# Refining a minibinder against a RING1-like E3 ligase

The starting design is a 93-residue minibinder that rests its beta sheet against the E3 ubiquitin-protein ligase RING1-like protein of Cinnamomum micranthum f. kanehirae.

Target sequence: MAATTSPESYAPSTCPVDLFFDLDLALTTEEKPASGNPSPDSYVSGMPWDLSAAGICTVCMEEFGAGRGAKRMPCCHVYHDTCISTWLVIDRSCPLCRLPITF

Starting binder: GSEVKTYKFKSKEKAKELLKEAEERGGTASIDEEEIDELDDKKAVVKVLKDSGKLYLKIDAELKDGTKKSFPLIIPNVPDDFDIEDYLEEIDD

Structure prediction before any mutation:
């Protein structure tokens, strides 16, 4: 009789930046200064994909499809990458919860 | 690229008409007619971007208690001849 004591495995699902393992060792402490704000495309590019997102993108009112996932905001709301990029042109916040986004 | 233009409501009646248009088209609306009545429409500022047949609006308004809030509104499926100036008056570029 096998006792299974812990089905809970907390995989830390953080977004680690493993600078230690990159072959491209660059001076990450020095960012290229921009003359203006970064574009919404640049910010959205750095957001994590959620390929398992379910439901609809509230920007376009279309469902998330297989193989074309969503970008996850820091507030955990998800949108198509192009949809949230367009929204961030007019407002730097989440369309659903209005959490401010700085970039 | 696209540029955001800034507007104000012509009246609360026009604001309600715009909200109704958005809902009939299946858009994203975070505000209803009762909330429009509670805003100071003189202080409300609307940013508008038209892109790919959609209107993206952000309503920056002040509530009765002086709290400033933003209300996103997205209207899909607008024709090219849709005239937002039926509802809004442009303030500044």
């Amino acid at each position: 009789m096998a006792a299974t004591t812990s089905p809970e495995s907390y995989a830390p699902s953080t977004c680690p930046v493993d600078l230690f393992f990159d072959l491209d060792l660059a001076l990450t402490t020095e960012e290229k200064p921009a003359s203006g704000n970064p574009s919404p495309d640049s910010y959205v590019s750095g957001m994590p994909w959620d390929l398992s997102a379910a439901g609809i993108c509230t920007v376009c009112m279309e469902e998330f499809g297989a193989g074309r996932g969503a970008k996850r905001m820091p507030c955990c709301h998800v949108y198509h990458d192009t949809c949230i990029s367009t929204w961030l042109v007019i407002d730097r916040s989440c369309p659903l919860c209005r959490l401010p986004i700085t970039f | 690229g696209s540029e955001v233009k800034t507007y104000k409501f012509k009246s609360k009646e026009k604001a309600k008409e715009l909200l109704k248009e958005a809902e009939e088209r299946g858009g994203t609306a975070s505000i209803d007619e009762e909330e429009i009545d509670e805003l100071d429409d003189k202080k409300a500022v609307v940013k508008v971007l038209k892109d790919s047949g959609k209107l993206y609006l952000k309503i920056d308004a002040e509530l009765k208690d002086g709290t400033k809030k933003s209300f996103p509104l997205i209207i899909p499926n607008v024709p090219d001849d849709f005239d937002i100036e039926d509802y809004l008056e442009e303030i500044d570029d």

The binder's Y56, on strand 3, lies against target V59, T86, W87 and I90, flanked by its own L49 on strand 2 and P72 and I74 on strand 4. Binder K58 forms a salt bridge with target D91. All structures and outcomes here come from prediction, not measurement.

Each variant is compared with the template, the best design so far. Residues belong to the binder unless marked as the target's.

## Variant 1: L49M + L57F + F71N

Carrying L49M + L57F + F71N, the binder is predicted to attach about as firmly as before. M49 keeps target V89 and I90 and adds T86, position 57 still only grazes the target, and N71 hydrogen-bonds to target R98. The extra contacts bring no net gain, so the template stays.

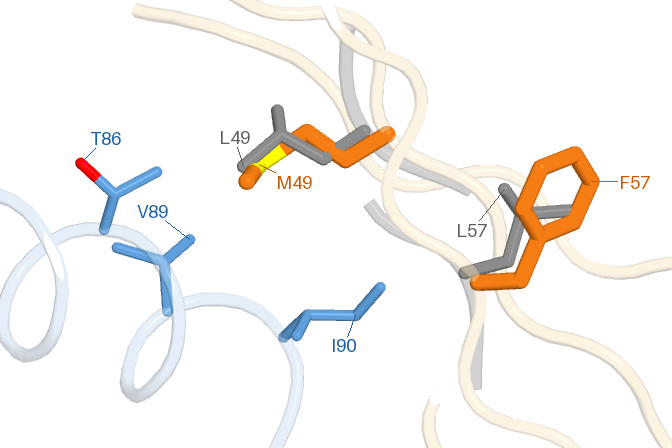
L49M + L57F near target T86, V89 and I90, with old side chains gray, new ones orange and target residues blue. Only one of the repeated predictions is pictured each time, with dashes for its possible hydrogen bonds; the text follows the consensus of the predictions, so the two can differ.

## Variant 2: Y56N + P72M

The bottom line on Y56N + P72M is poorer predicted binding. The variant cannot be placed reliably and is dropped. A small, polar asparagine probably cannot cover the largely hydrophobic patch under Y56, though methionine may also fit badly against target W87 and P95.

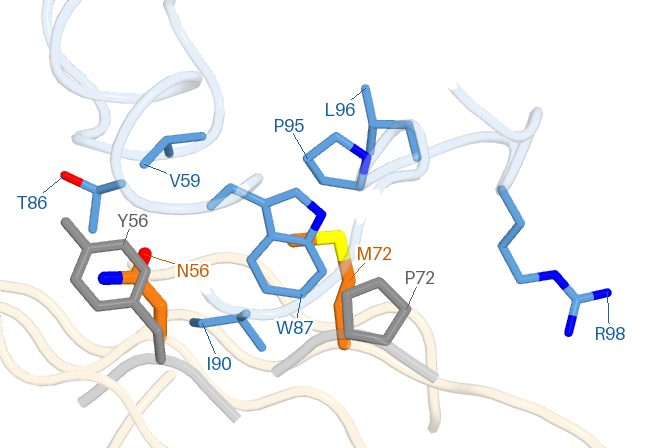
Y56N + P72M with target V59, T86, W87, I90 and P95.

## Variant 3: S52K + P72A

On a quick pass, S52K + P72A seems binding-neutral in the prediction. Loop residue S52 has no lasting contact to lose, whereas P72 meets target W87 and P95. The new pose is uncertain, so contacts cannot explain the tie, and neither mutation is kept.

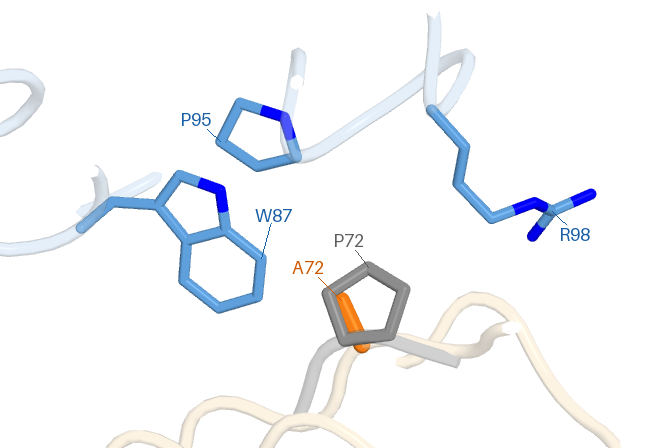
P72A beside target W87, P95 and R98.

## Variant 4: T28I

After T28I, the modelled interface is plausibly far more stable. This loop position trades a hydrogen bond to the backbone of target T58 for packing against target T58, P95 and L96. Covering that nonpolar surface likely repays more than a polar bond that competes with water. T28I enters the template.

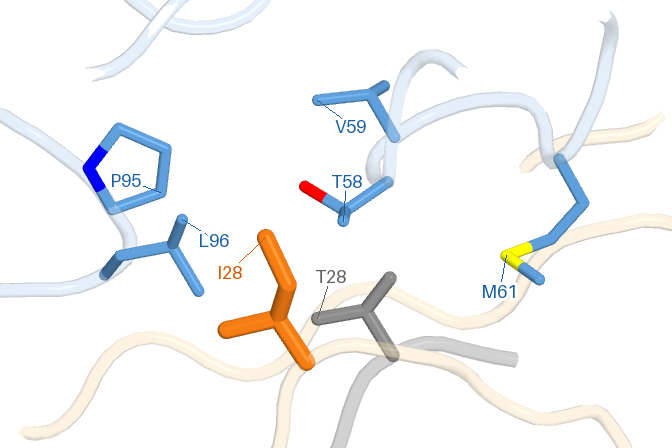
T28I among target T58, V59, M61, P95 and L96.

## Variant 5: I28T + S30A

The change is I28T + S30A, and the predicted hold on the target is much looser. T28 recovers its hydrogen bond but gives up isoleucine's packing, and loop position 30 loses a backbone hydrogen bond to target R98. K54, F71 and I74 also shed contacts. Undoing T28I probably explains much of the loss, and the template stands.

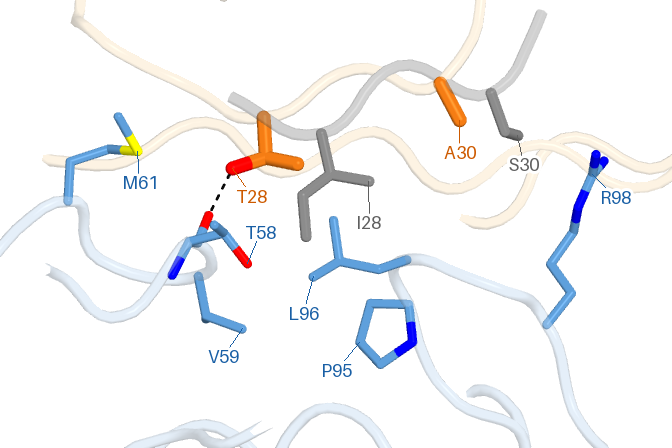
I28T + S30A with target T58, P95, L96 and R98.

## Variant 6: L49K

With L49K, computed binding comes out about equal to the template's. The binder sits differently, however: L49 touches target V89 and I90, while K49 meets target I56 and E63. The tie therefore does not show that lysine suits the original site. L49 stays.

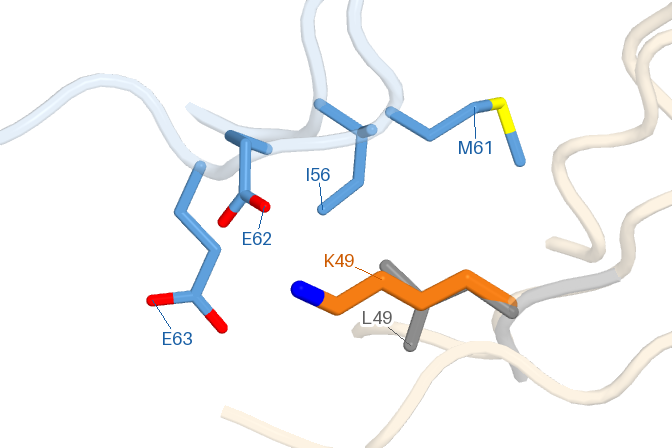
L49K near target I56, M61, E62 and E63, with the old binder overlaid on the new pose.

## Variant 7: L57M + F71Y + P72A

Carrying L57M + F71Y + P72A, the binder is expected to attach more firmly. A72 keeps proline's contacts with target W87, P95 and R98, M57 remains marginal, and Y71 eases away from target R98. That arginine gains a hydrogen bond from S70, while S30 switches from bonding to packing against it. K54 loses target V59.

Strand 4 may settle better around the arginine, but no single mutation can take the credit. All three join the template.

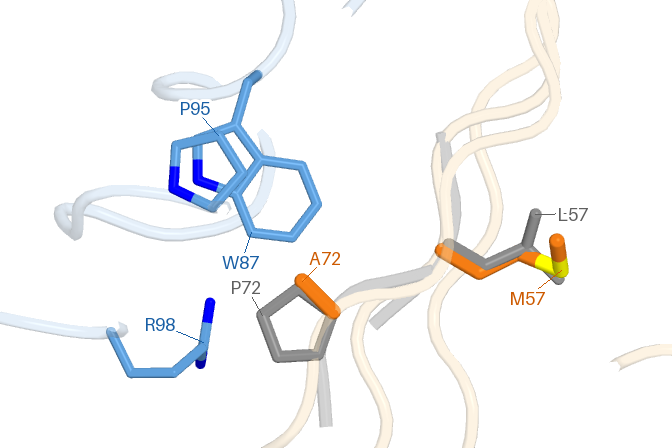
P72A + L57M with target W87, P95 and R98.

## Variant 8: I74L

For I74L, the bottom line is poorer computed binding. Both side chains reach target V59, W87 and P95, so the contacts alone give no explanation. Isoleucine's beta branching may better suit the strand or the shape of this patch, and I74 is retained.

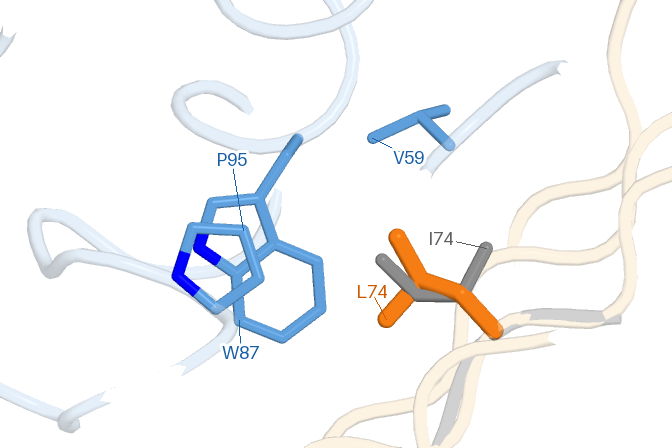
I74L against target V59, W87 and P95.

## Variant 9: S30Y + L49T + I74Y

At a glance, S30Y + L49T + I74Y seems to hurt predicted binding badly. No dependable pose emerges, and the variant is discarded. The tyrosines may crowd sites that fit smaller residues, while threonine offers target V89 and I90 less nonpolar surface than leucine does.

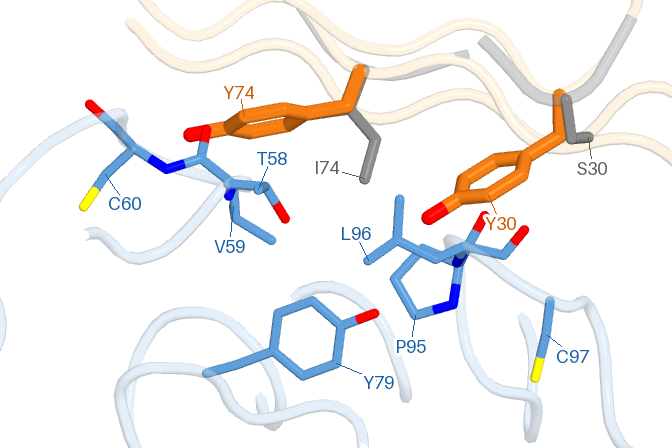
S30Y + I74Y overlaid on the template's pose, near target T58, V59, C60, P95 and L96.

## Variant 10: K58E + S70R

After K58E + S70R, the predicted interface is plausibly far less stable. E58 puts a negative charge beside target D91, replacing a salt bridge with likely repulsion. R70 bridges to that aspartate instead but forfeits serine's hydrogen bonds to target R98, and L49 and A72 lose some packing. Either mutation could be costly, and neither is kept.

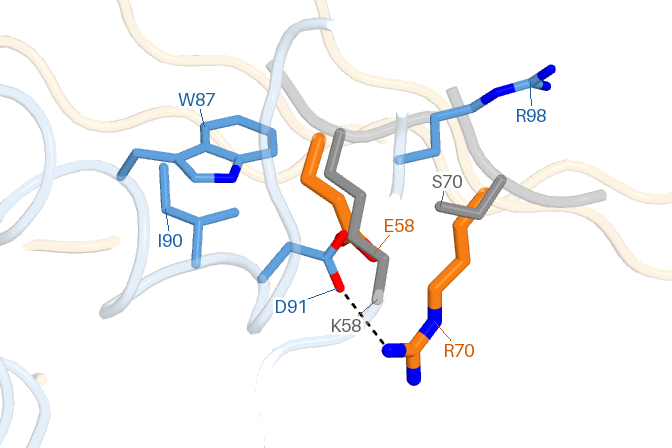
K58E + S70R with target W87, I90, D91 and R98.

## Variant 11: S2P + S30T

The change is S2P + S30T, and the computed hold is tighter. Position 2 makes no stable target contact in either form, and T30 leans on target R98 as serine does. The contacts leave the gain unexplained, although both residues might stiffen their loops. The pair is carried forward.

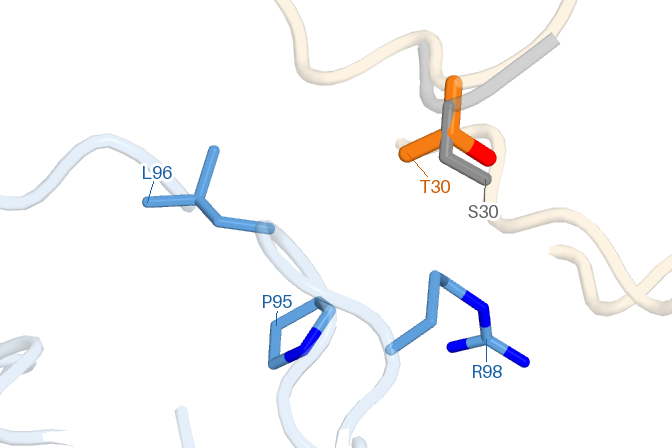
S30T near target P95, L96 and R98.

## Variant 12: L39I

With L39I, predicted binding comes out about level with the template. Neither side chain engages the target from this loop, which probably explains why the swap matters so little. L39 remains.

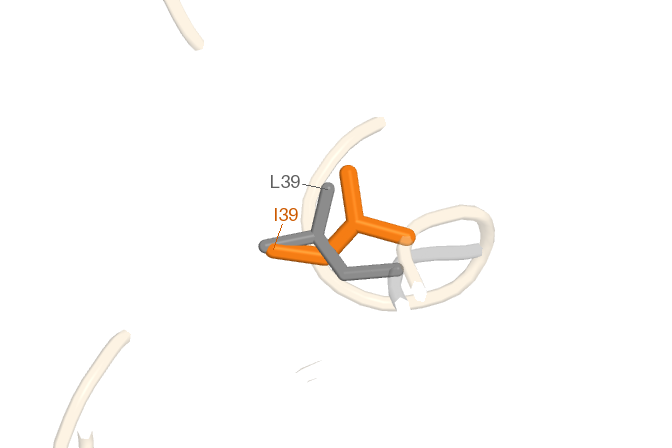
L39I, with no target residue near enough to show.

## Variant 13: K68E

Carrying K68E, the binder is predicted to attach with roughly equal firmness. Although it lies on strand 4, position 68 has no regular partner on the target with either charge, so the reversal seems to go unfelt. The template is unchanged.

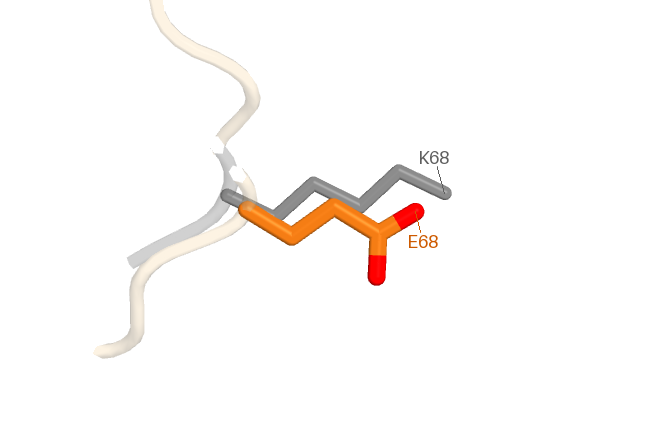
K68E, with no target residue within drawing range.

## Variant 14: K54V + K58R + Y71Q

The verdict on K54V + K58R + Y71Q is far poorer predicted binding. Locally, little looks amiss: V54 still touches target C60, R58 keeps the salt bridge, and Q71 gains a hydrogen bond to target R98. Yet that target arginine loses packing from T30 and A72 and a hydrogen bond from S70. Disturbing this network may be the cost, and the variant is set aside.

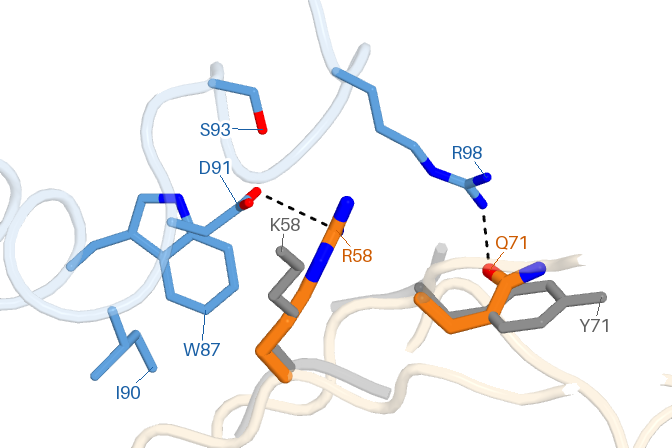
K58R + Y71Q with target W87, I90, D91 and R98.

## Variant 15: K47L + Y56R

On a quick look, K47L + Y56R seems to damage modelled binding severely. The variant finds no reliable placement and is dropped. K47 only brushes target I90, so suspicion falls on replacing the central aromatic ring with a charged side chain, though that mutation is not tested alone.

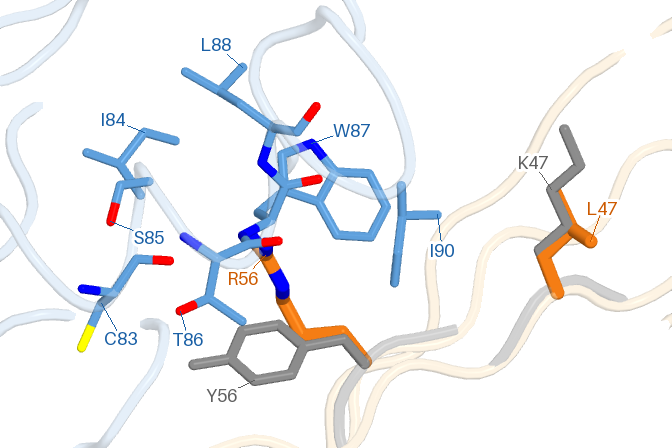
Y56R + K47L overlaid on the template's pose, near target C83, T86, W87 and I90.

## Variant 16: I28Q + D51L + A72I

After I28Q + D51L + A72I, the computed interface is plausibly much less stable. Its geometry is uncertain, and the template stays. Glutamine brings polarity to a nonpolar site, leucine replaces the aspartate next to target T86, and isoleucine may be too bulky beside target W87 and P95. Any of these could contribute.

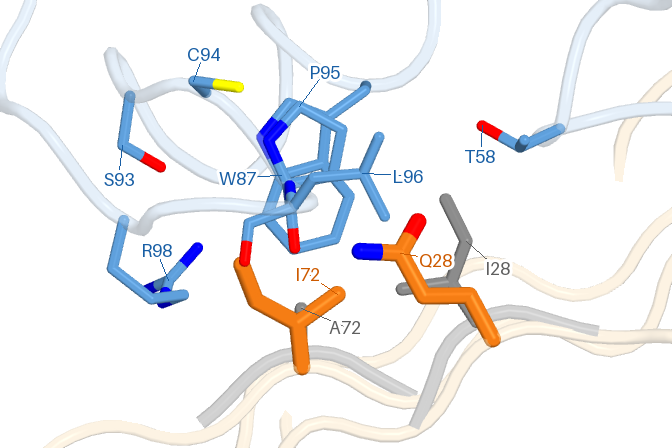
I28Q + A72I overlaid on the template's pose, near target T58, W87, P95, L96 and R98.

## Variant 17: I28L + L49D

The change is I28L + L49D, and the expected hold is far looser. No trustworthy pose results, and neither mutation is kept. Aspartate would put a charge against target V89 and I90, and leucine may not reproduce isoleucine's fit against target T58, V59, P95 and L96.

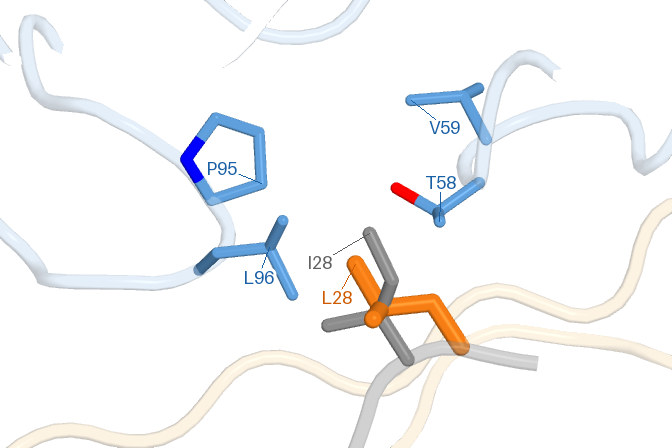
I28L beside target T58, V59, P95 and L96.

## Variant 18: R25K + I28S + Y71F

With R25K + I28S + Y71F, predicted binding comes out far weaker than the template's. S28 exchanges packing for a hydrogen bond to the backbone of target T58, echoing threonine and suggesting the same weakness. Helix residue 25 loses its faint touch on target M61, while F71, T30, S70 and A72 all give up contacts with target R98. The template is retained.

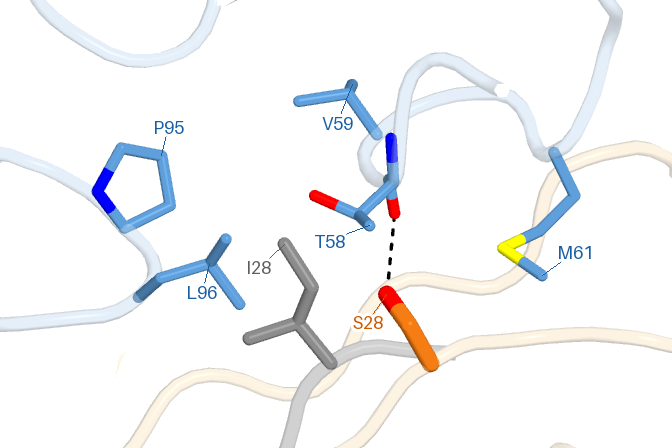
I28S among target T58, V59, M61, P95 and L96.

## What the predictions favor

The best design is variant 11, which carries S2P + T28I + S30T + L57M + F71Y + P72A and is predicted to bind far better than the start.

Final binder: GPEVKTYKFKSKEKAKELLKEAEERGGIATIDEEEIDELDDKKAVVKVLKDSGKLYMKIDAELKDGTKKSYALIIPNVPDDFDIEDYLEEIDD

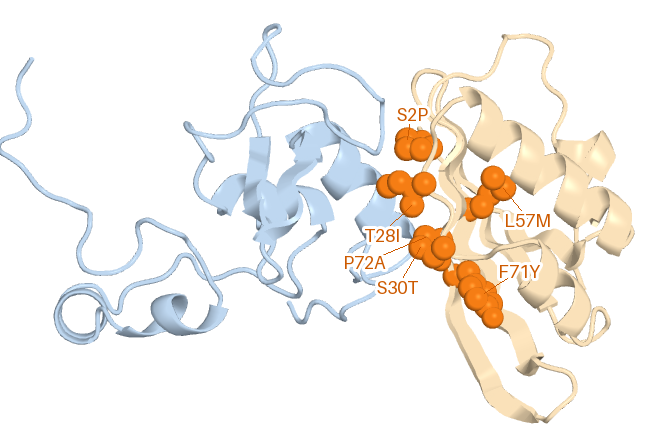
The final complex, with the target pale blue, the binder pale orange and side chains that differ from the start as orange spheres.

The predictions favor well-fitted nonpolar cover for target V59, W87, I90, P95 and L96. The clearest evidence is for isoleucine, which beats threonine at position 28 and leucine at 74. Combined mutations suggest keeping an aromatic at 56, a hydrophobic residue such as leucine or methionine at 49, and a compact one such as alanine at 72.

At the polar edge, they favor K58 opposite target D91, and small residues around target R98, with T30 and A72 packing against it and S70 supplying hydrogen bonds. The swaps at 39 and 68, outside the interface, make little difference.

Designs tend to fare worse with polar residues at 28 or 56, an acid at 58, or extra bulk at 72 or 74, although most of these are seen only in combination. The predictions also argue against gaining a hydrogen bond or salt bridge at the expense of nonpolar packing or the network around target R98.